Engineer: The target is a DUF4142 domain-containing protein from Halomonas: MQYRRLICISVLLGASLGPVSAETGMTRQALLATLDALHQRQAEIAALAEQRAERAEVRDLADALRQDHRILDEWLDQAAEGNTDDATANLPGSEAYQQLQTLEGEEFDAAFLRYQAQFHEQTLTLLEQNRPEDSALSSYTNLLKVTHEAMRKHLALIQAER

The starting minibinder, 81 residues long, is: MKSIKEVIQEFINEINGLDSLSPSLKDTFSEYAKEMLAYFREYLEEILESDNPDEAEEELIFLELRAEFFRRFIKILKKRS

Where do they meet?

Analyst: Binder helix 3 lies along a mostly helical site spanning target D60 to W75 and S139 to E161, with helix 2 alongside. All structures and binding outcomes here are computational estimates, and none has been measured.

Engineer: Take R66K with F69Q, on helix 3. R66 salt-bridges target E149, and F69 packs against target D68, I71, L72, V146 and A150. Is complex formation favoured or disfavoured?

Analyst: Strongly disfavoured, in the prediction. No reliable pose emerges. Lysine keeps the charge, so I suspect polar glutamine in a largely hydrophobic patch, but the replacements aren't separated.

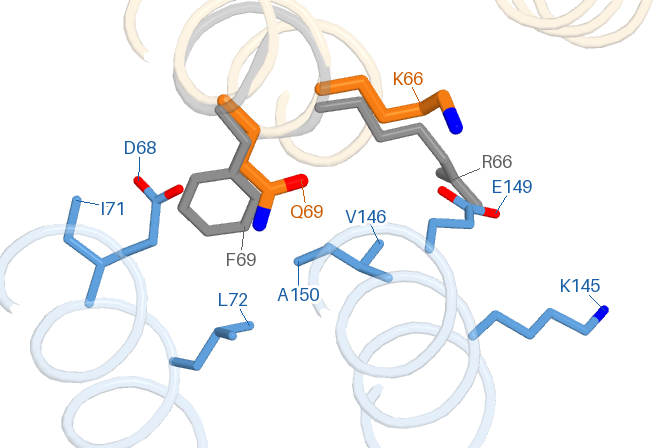
R66K and F69Q near target L72, V146 and E149, with old side chains gray, new ones orange and target residues blue. Only one of the repeated predictions is pictured each time, with dashes for its possible hydrogen bonds; some don't hold up in repeat predictions, and the text doesn't count them.

Engineer: R72 touches target A64, hydrogen-bonds to Q67 and salt-bridges D68. With R72N, is binding tightened or loosened?

Analyst: Loosened, by the look of the model. Only a hydrogen bond to target D68 remains. Asparagine probably lacks the reach and charge to engage both polar partners.

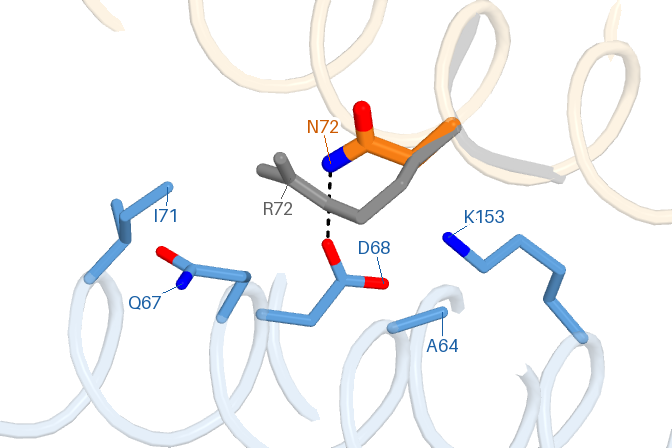
R72N beside target A64, Q67 and D68.

Engineer: E58, early in helix 3, hydrogen-bonds to target S139, including its backbone. If we make E58L, do we lose affinity?

Analyst: Yes, predicted affinity falls sharply, and the binder has no convincing placement. Leucine's side chain cannot hydrogen-bond, so it likely removes an anchor at this end.

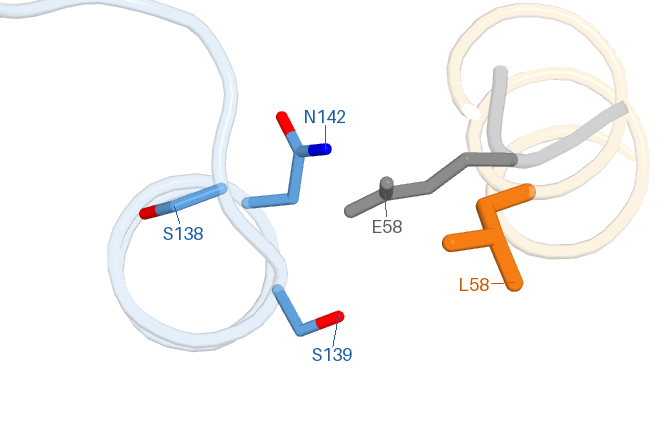
E58L near target S138, S139 and N142.

Engineer: F62 rests on target W75, S139, N142 and L143, while E68 grazes target I71. Rate F62H with E68N: helps, hurts, or neutral?

Analyst: It's predicted to hurt badly, leaving no trustworthy pose. Histidine may be too polar for this surface, though E68N could contribute.

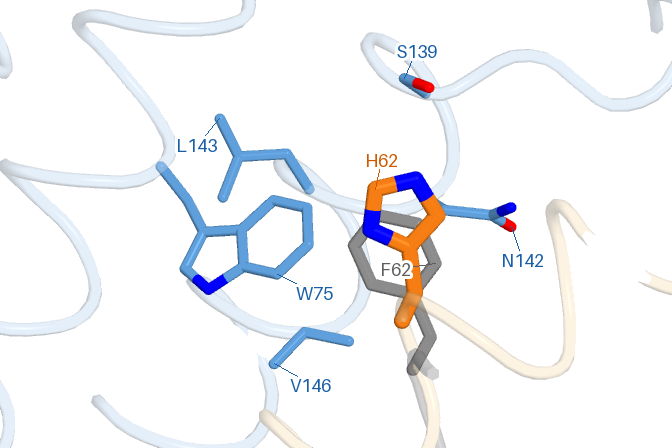
F62H among target W75, N142 and L143.

Engineer: Next, E68I with F70I. The old residues just brush target I71 and K153, respectively. Is the complex favoured?

Analyst: The model disfavours it. Both contacts stay marginal and don't explain the result. Two beta-branched residues may suit the helix less well.

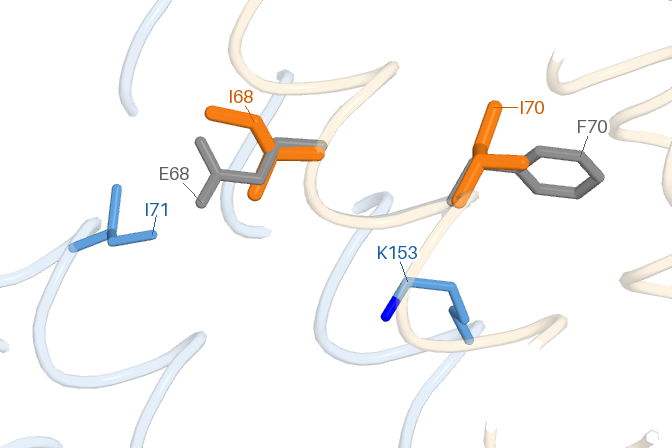
E68I and F70I near target I71 and K153.

Engineer: F29, on helix 2, has no steady target contact. Does F29V tighten or loosen binding?

Analyst: It tightens predicted binding greatly, and this becomes the best design so far. Valine makes no steady contact either, so the effect is presumably indirect, perhaps through how the binder's helices pack together.

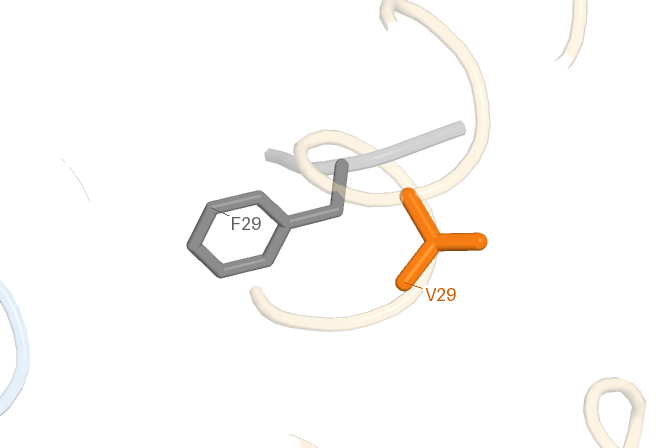
F29V, with no target residue close enough to draw.

Engineer: Carrying F29V forward, try F62S with F69R. F62 now packs on target S139, N142, L143 and V146, and F69 fills its original patch. Do we lose affinity?

Analyst: Yes, computed affinity drops steeply, with no dependable pose. Two aromatic rings give way to a small polar group and a charge, probably stripping out much of the hydrophobic contact.

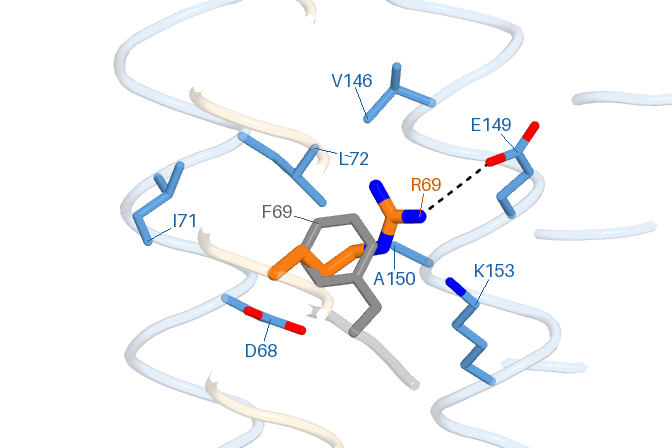
F69R among target I71, L72, V146 and A150.

Engineer: Binder E57 has no steady contact, and E68 barely reaches target I71. How do you rate E57R with E68K?

Analyst: It hurts, by prediction. Neither gains a partner, though binder R66 adds packing on target E149. The contacts offer no explanation; the double charge reversal may disturb the binder's own electrostatics.

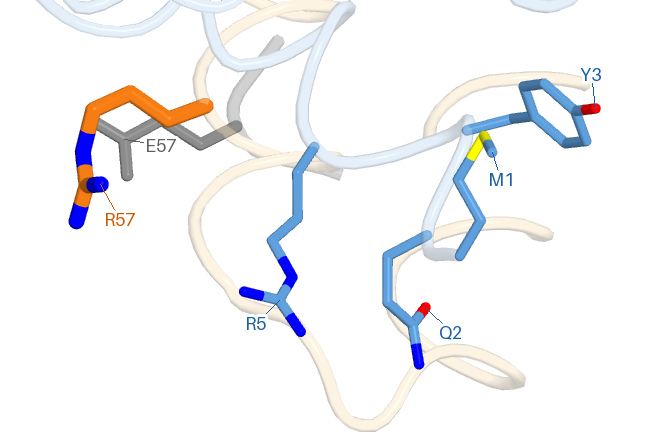
E57R near target M1, Q2, Y3 and R5.

Engineer: E58 now hydrogen-bonds to target S139 and N142, and F69 sits against target I71, L72, V146 and A150. Do E58Y and F69Y together favour the complex?

Analyst: They heavily disfavour it in the model, which finds no credible pose. Tyrosine may fit poorly in glutamate's place, or its hydroxyl may be unwelcome in F69's patch.

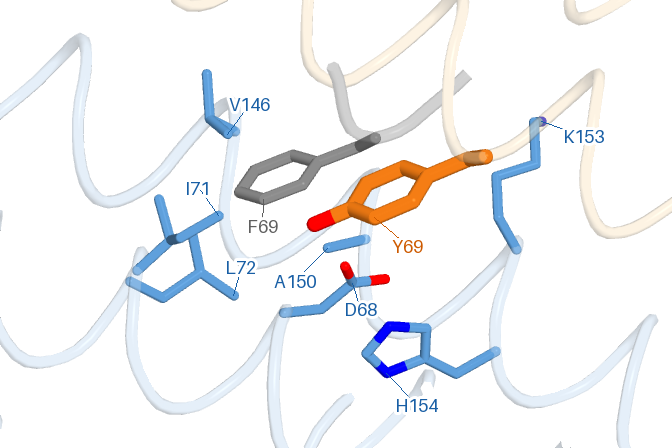
F69Y among target D68, L72, V146 and A150.

Engineer: Consider F62G with I76F. F62 covers target S139, N142, L143 and V146; I76, late in helix 3, touches target D60, A64 and L157. Tighter or looser?

Analyst: Looser, as modelled. G62 barely meets the target, while F76 keeps isoleucine's partners and adds target L61. Lost packing and glycine's flexibility probably outweigh that addition. Still, a pose survives without the ring at 62.

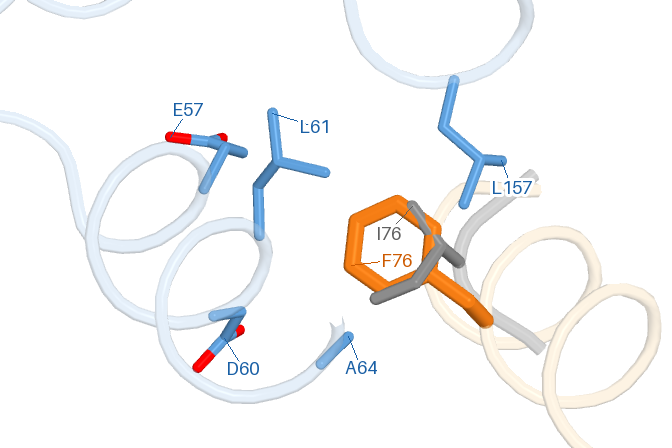
I76F beside target D60, L61, A64 and L157.

Engineer: Y32, on helix 2, leans on target K153, and D54 has no steady contact. Do Y32D and D54W cost affinity?

Analyst: Yes, a great deal of predicted affinity. The pose shifts, D32 only skims target A156, and W54 finds no partner. Binder E35 loses its salt bridges to target R152 and K153. Y32's ring may help seat helix 2.

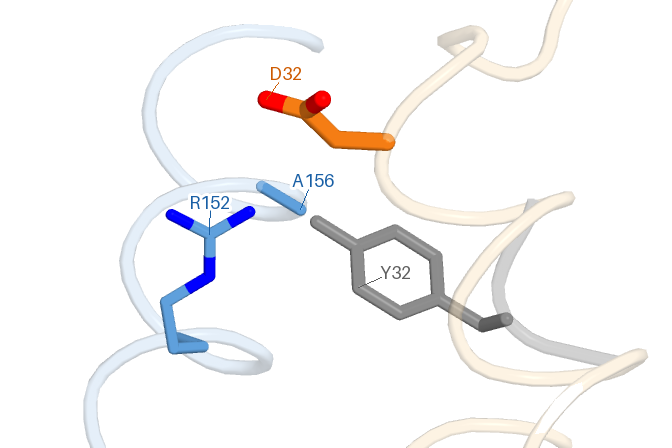
Y32D near target R152 and A156.

Engineer: Rate E58K with K79M. E58 bonds to target S139 and N142, and K79 salt-bridges target D60.

Analyst: The prediction is that it hurts. The binder shifts, K58 has no steady contact, and M79 merely packs on target D60. Losing polar anchors at both ends of the helix is the likely cause.

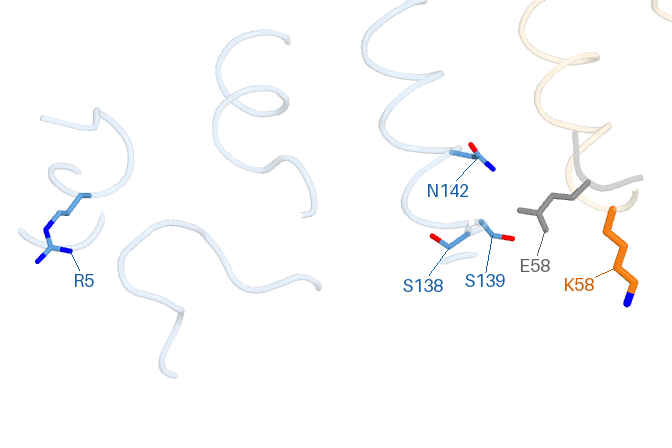
E58K near target S138, S139 and N142.

Engineer: What about Y32E with F73L? Both old rings touch target K153, and F73 also meets target L157. Favoured or disfavoured?

Analyst: Markedly disfavoured, the model says. L73 keeps both partners, but E32 hardly touches the target, the pose moves, and binder E35 again loses its salt bridges. The echo of Y32D points toward the missing tyrosine, without isolating it.

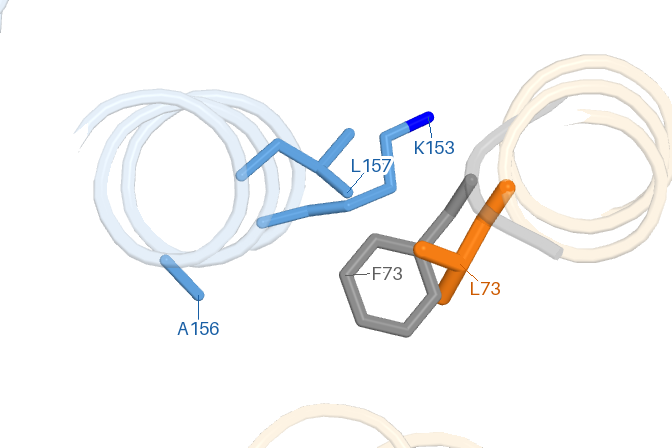
F73L beside target K153, A156 and L157.

Engineer: E35 salt-bridges target R152 and K153, though it lies near the like-charged target E149. F69 occupies its hydrophobic patch. Do E35F and F69T tighten binding?

Analyst: They loosen it greatly, in the prediction. The pose shifts, F35 has no steady contact, and T69 touches only target D68. Threonine seems too small for the patch, and losing the salt bridges probably adds to the cost.

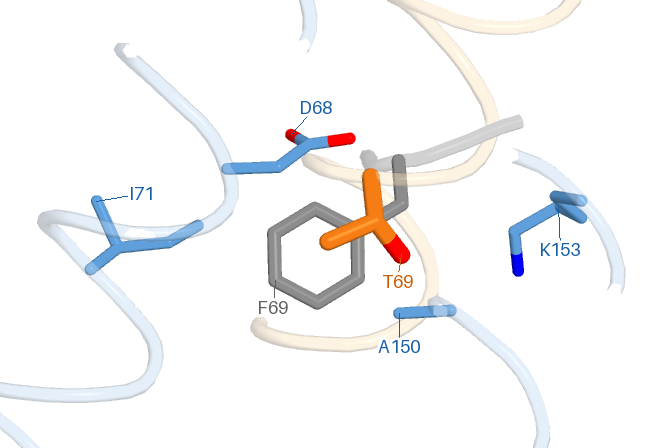
F69T near target D68, I71 and A150.

Engineer: E58D and R72K both keep their charges. E58 bonds to target S139 and N142, and R72 to target Q67 and D68. Do we lose affinity?

Analyst: Yes, modelled affinity falls. D58 scarcely reaches target S139, and K72 retains only the salt bridge to target D68. Binder K79 also loses its bridge to target D60. Reach and hydrogen-bond geometry appear to matter beyond charge.

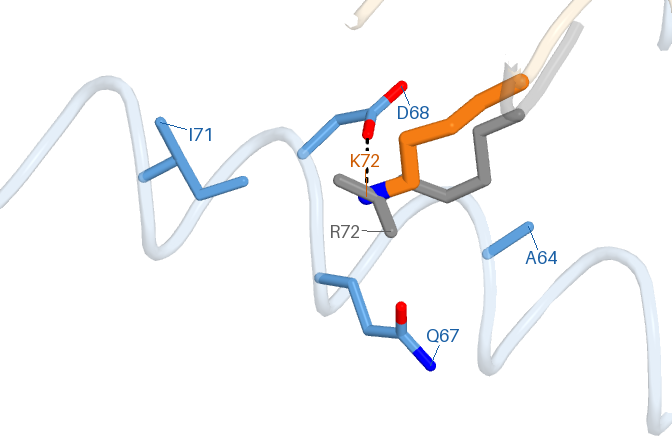
R72K beside target Q67, D68 and I71.

Engineer: L65, midway along helix 3, packs on target W75 and V146. Does L65V help or hurt?

Analyst: It's expected to hurt. V65 loses both partners and touches target L6 instead, while binder E58 loses hydrogen bonds. Valine is probably too short to span the gap.

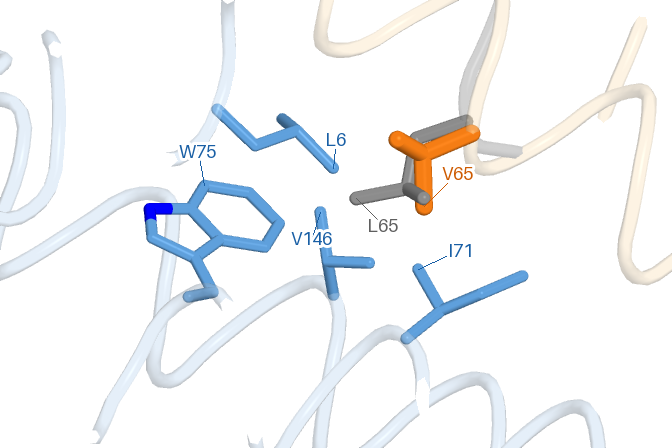
L65V among target L6, W75 and V146.

Engineer: Take I76Y with R80N. I76 touches target D60, A64 and L157. R80 bonds to target L157's backbone, packs on A160 and salt-bridges E161. Is the complex favoured?

Analyst: Favoured, by prediction, making this the best design so far. Y76 packs on target D60, L61, L157 and E161, and hydrogen-bonds to E161 and the backbone of target E57. N80 packs on target E57. Tyrosine's combined ring and hydroxyl plausibly make up for the lost arginine, though neither replacement is tested alone.

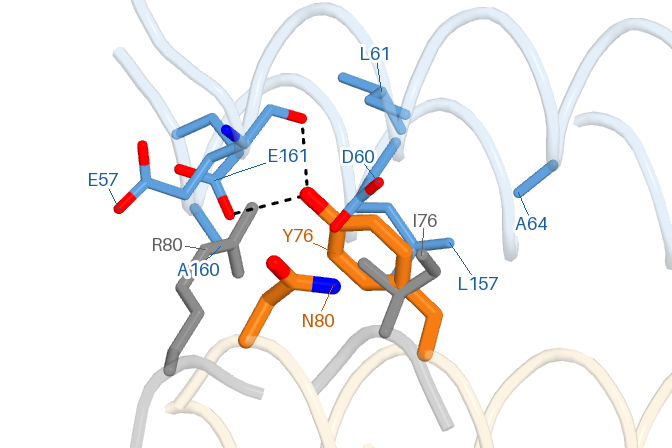
I76Y and R80N near target E57, L61, L157 and E161.

Engineer: Keeping those, try M1Q. Binder M1 is in a loop with no steady target contact. Tightened or loosened?

Analyst: Greatly loosened, going by the model. Q1 makes no steady contact either. Binder Y32 loses its hold on target R152, and F70 on target K153, but the contacts don't show why a change at the terminus does this.

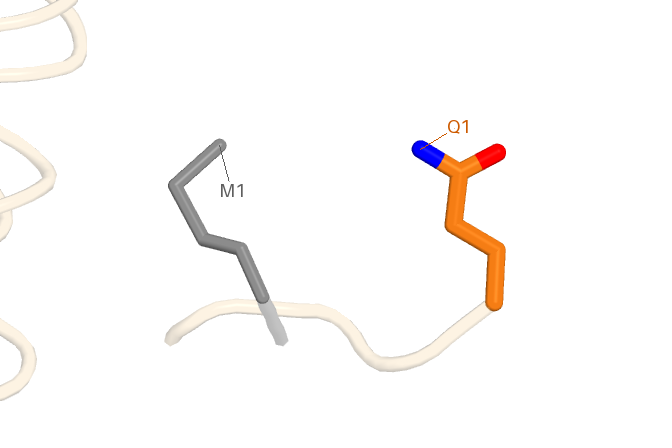
M1Q, with no target residue near enough to show.

Engineer: Which design is best overall?

Analyst: The one carrying F29V, I76Y and R80N, with a confidently modelled interface and far better predicted binding than the start: MKSIKEVIQEFINEINGLDSLSPSLKDTVSEYAKEMLAYFREYLEEILESDNPDEAEEELIFLELRAEFFRRFIKYLKKNS

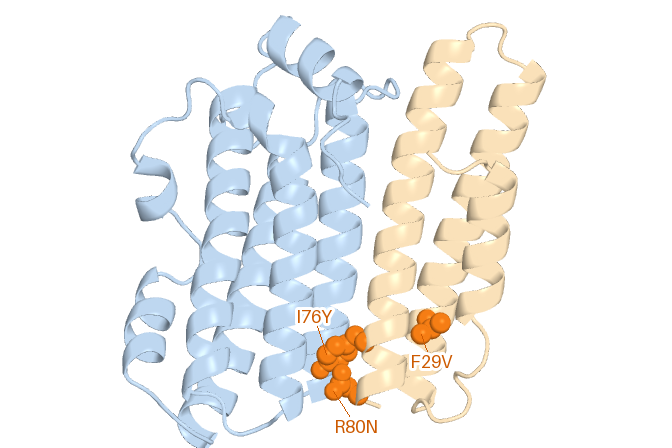
The final complex, with the target pale blue, the binder pale orange and side chains that differ from the start as orange spheres.

Engineer: So what does this target want from a binder?

Analyst: The predictions favour a hydrophobic face on helix 3: F62 and L65 against target W75, F69 between target L72 and V146, and F73 on target L157. Every variant replacing F69 fares far worse, although each carries a second replacement.

Around that face, they favour long polar side chains: glutamate at 58 for target S139, and arginine at 72 for target Q67 and D68. The best design also keeps salt bridges from R66 to target E149 and K79 to target D60, and pairs N80 with a tyrosine at 76 that both packs and hydrogen-bonds. On helix 2, it keeps Y32 and E35 against target R152, with the smaller valine at 29.

They argue against shrinking the central hydrophobic residues or making them polar, shortening the polar anchors, and putting an acid at 32. Positions without contacts aren't automatically free to change either, since both 1 and 29 strongly affect predicted binding.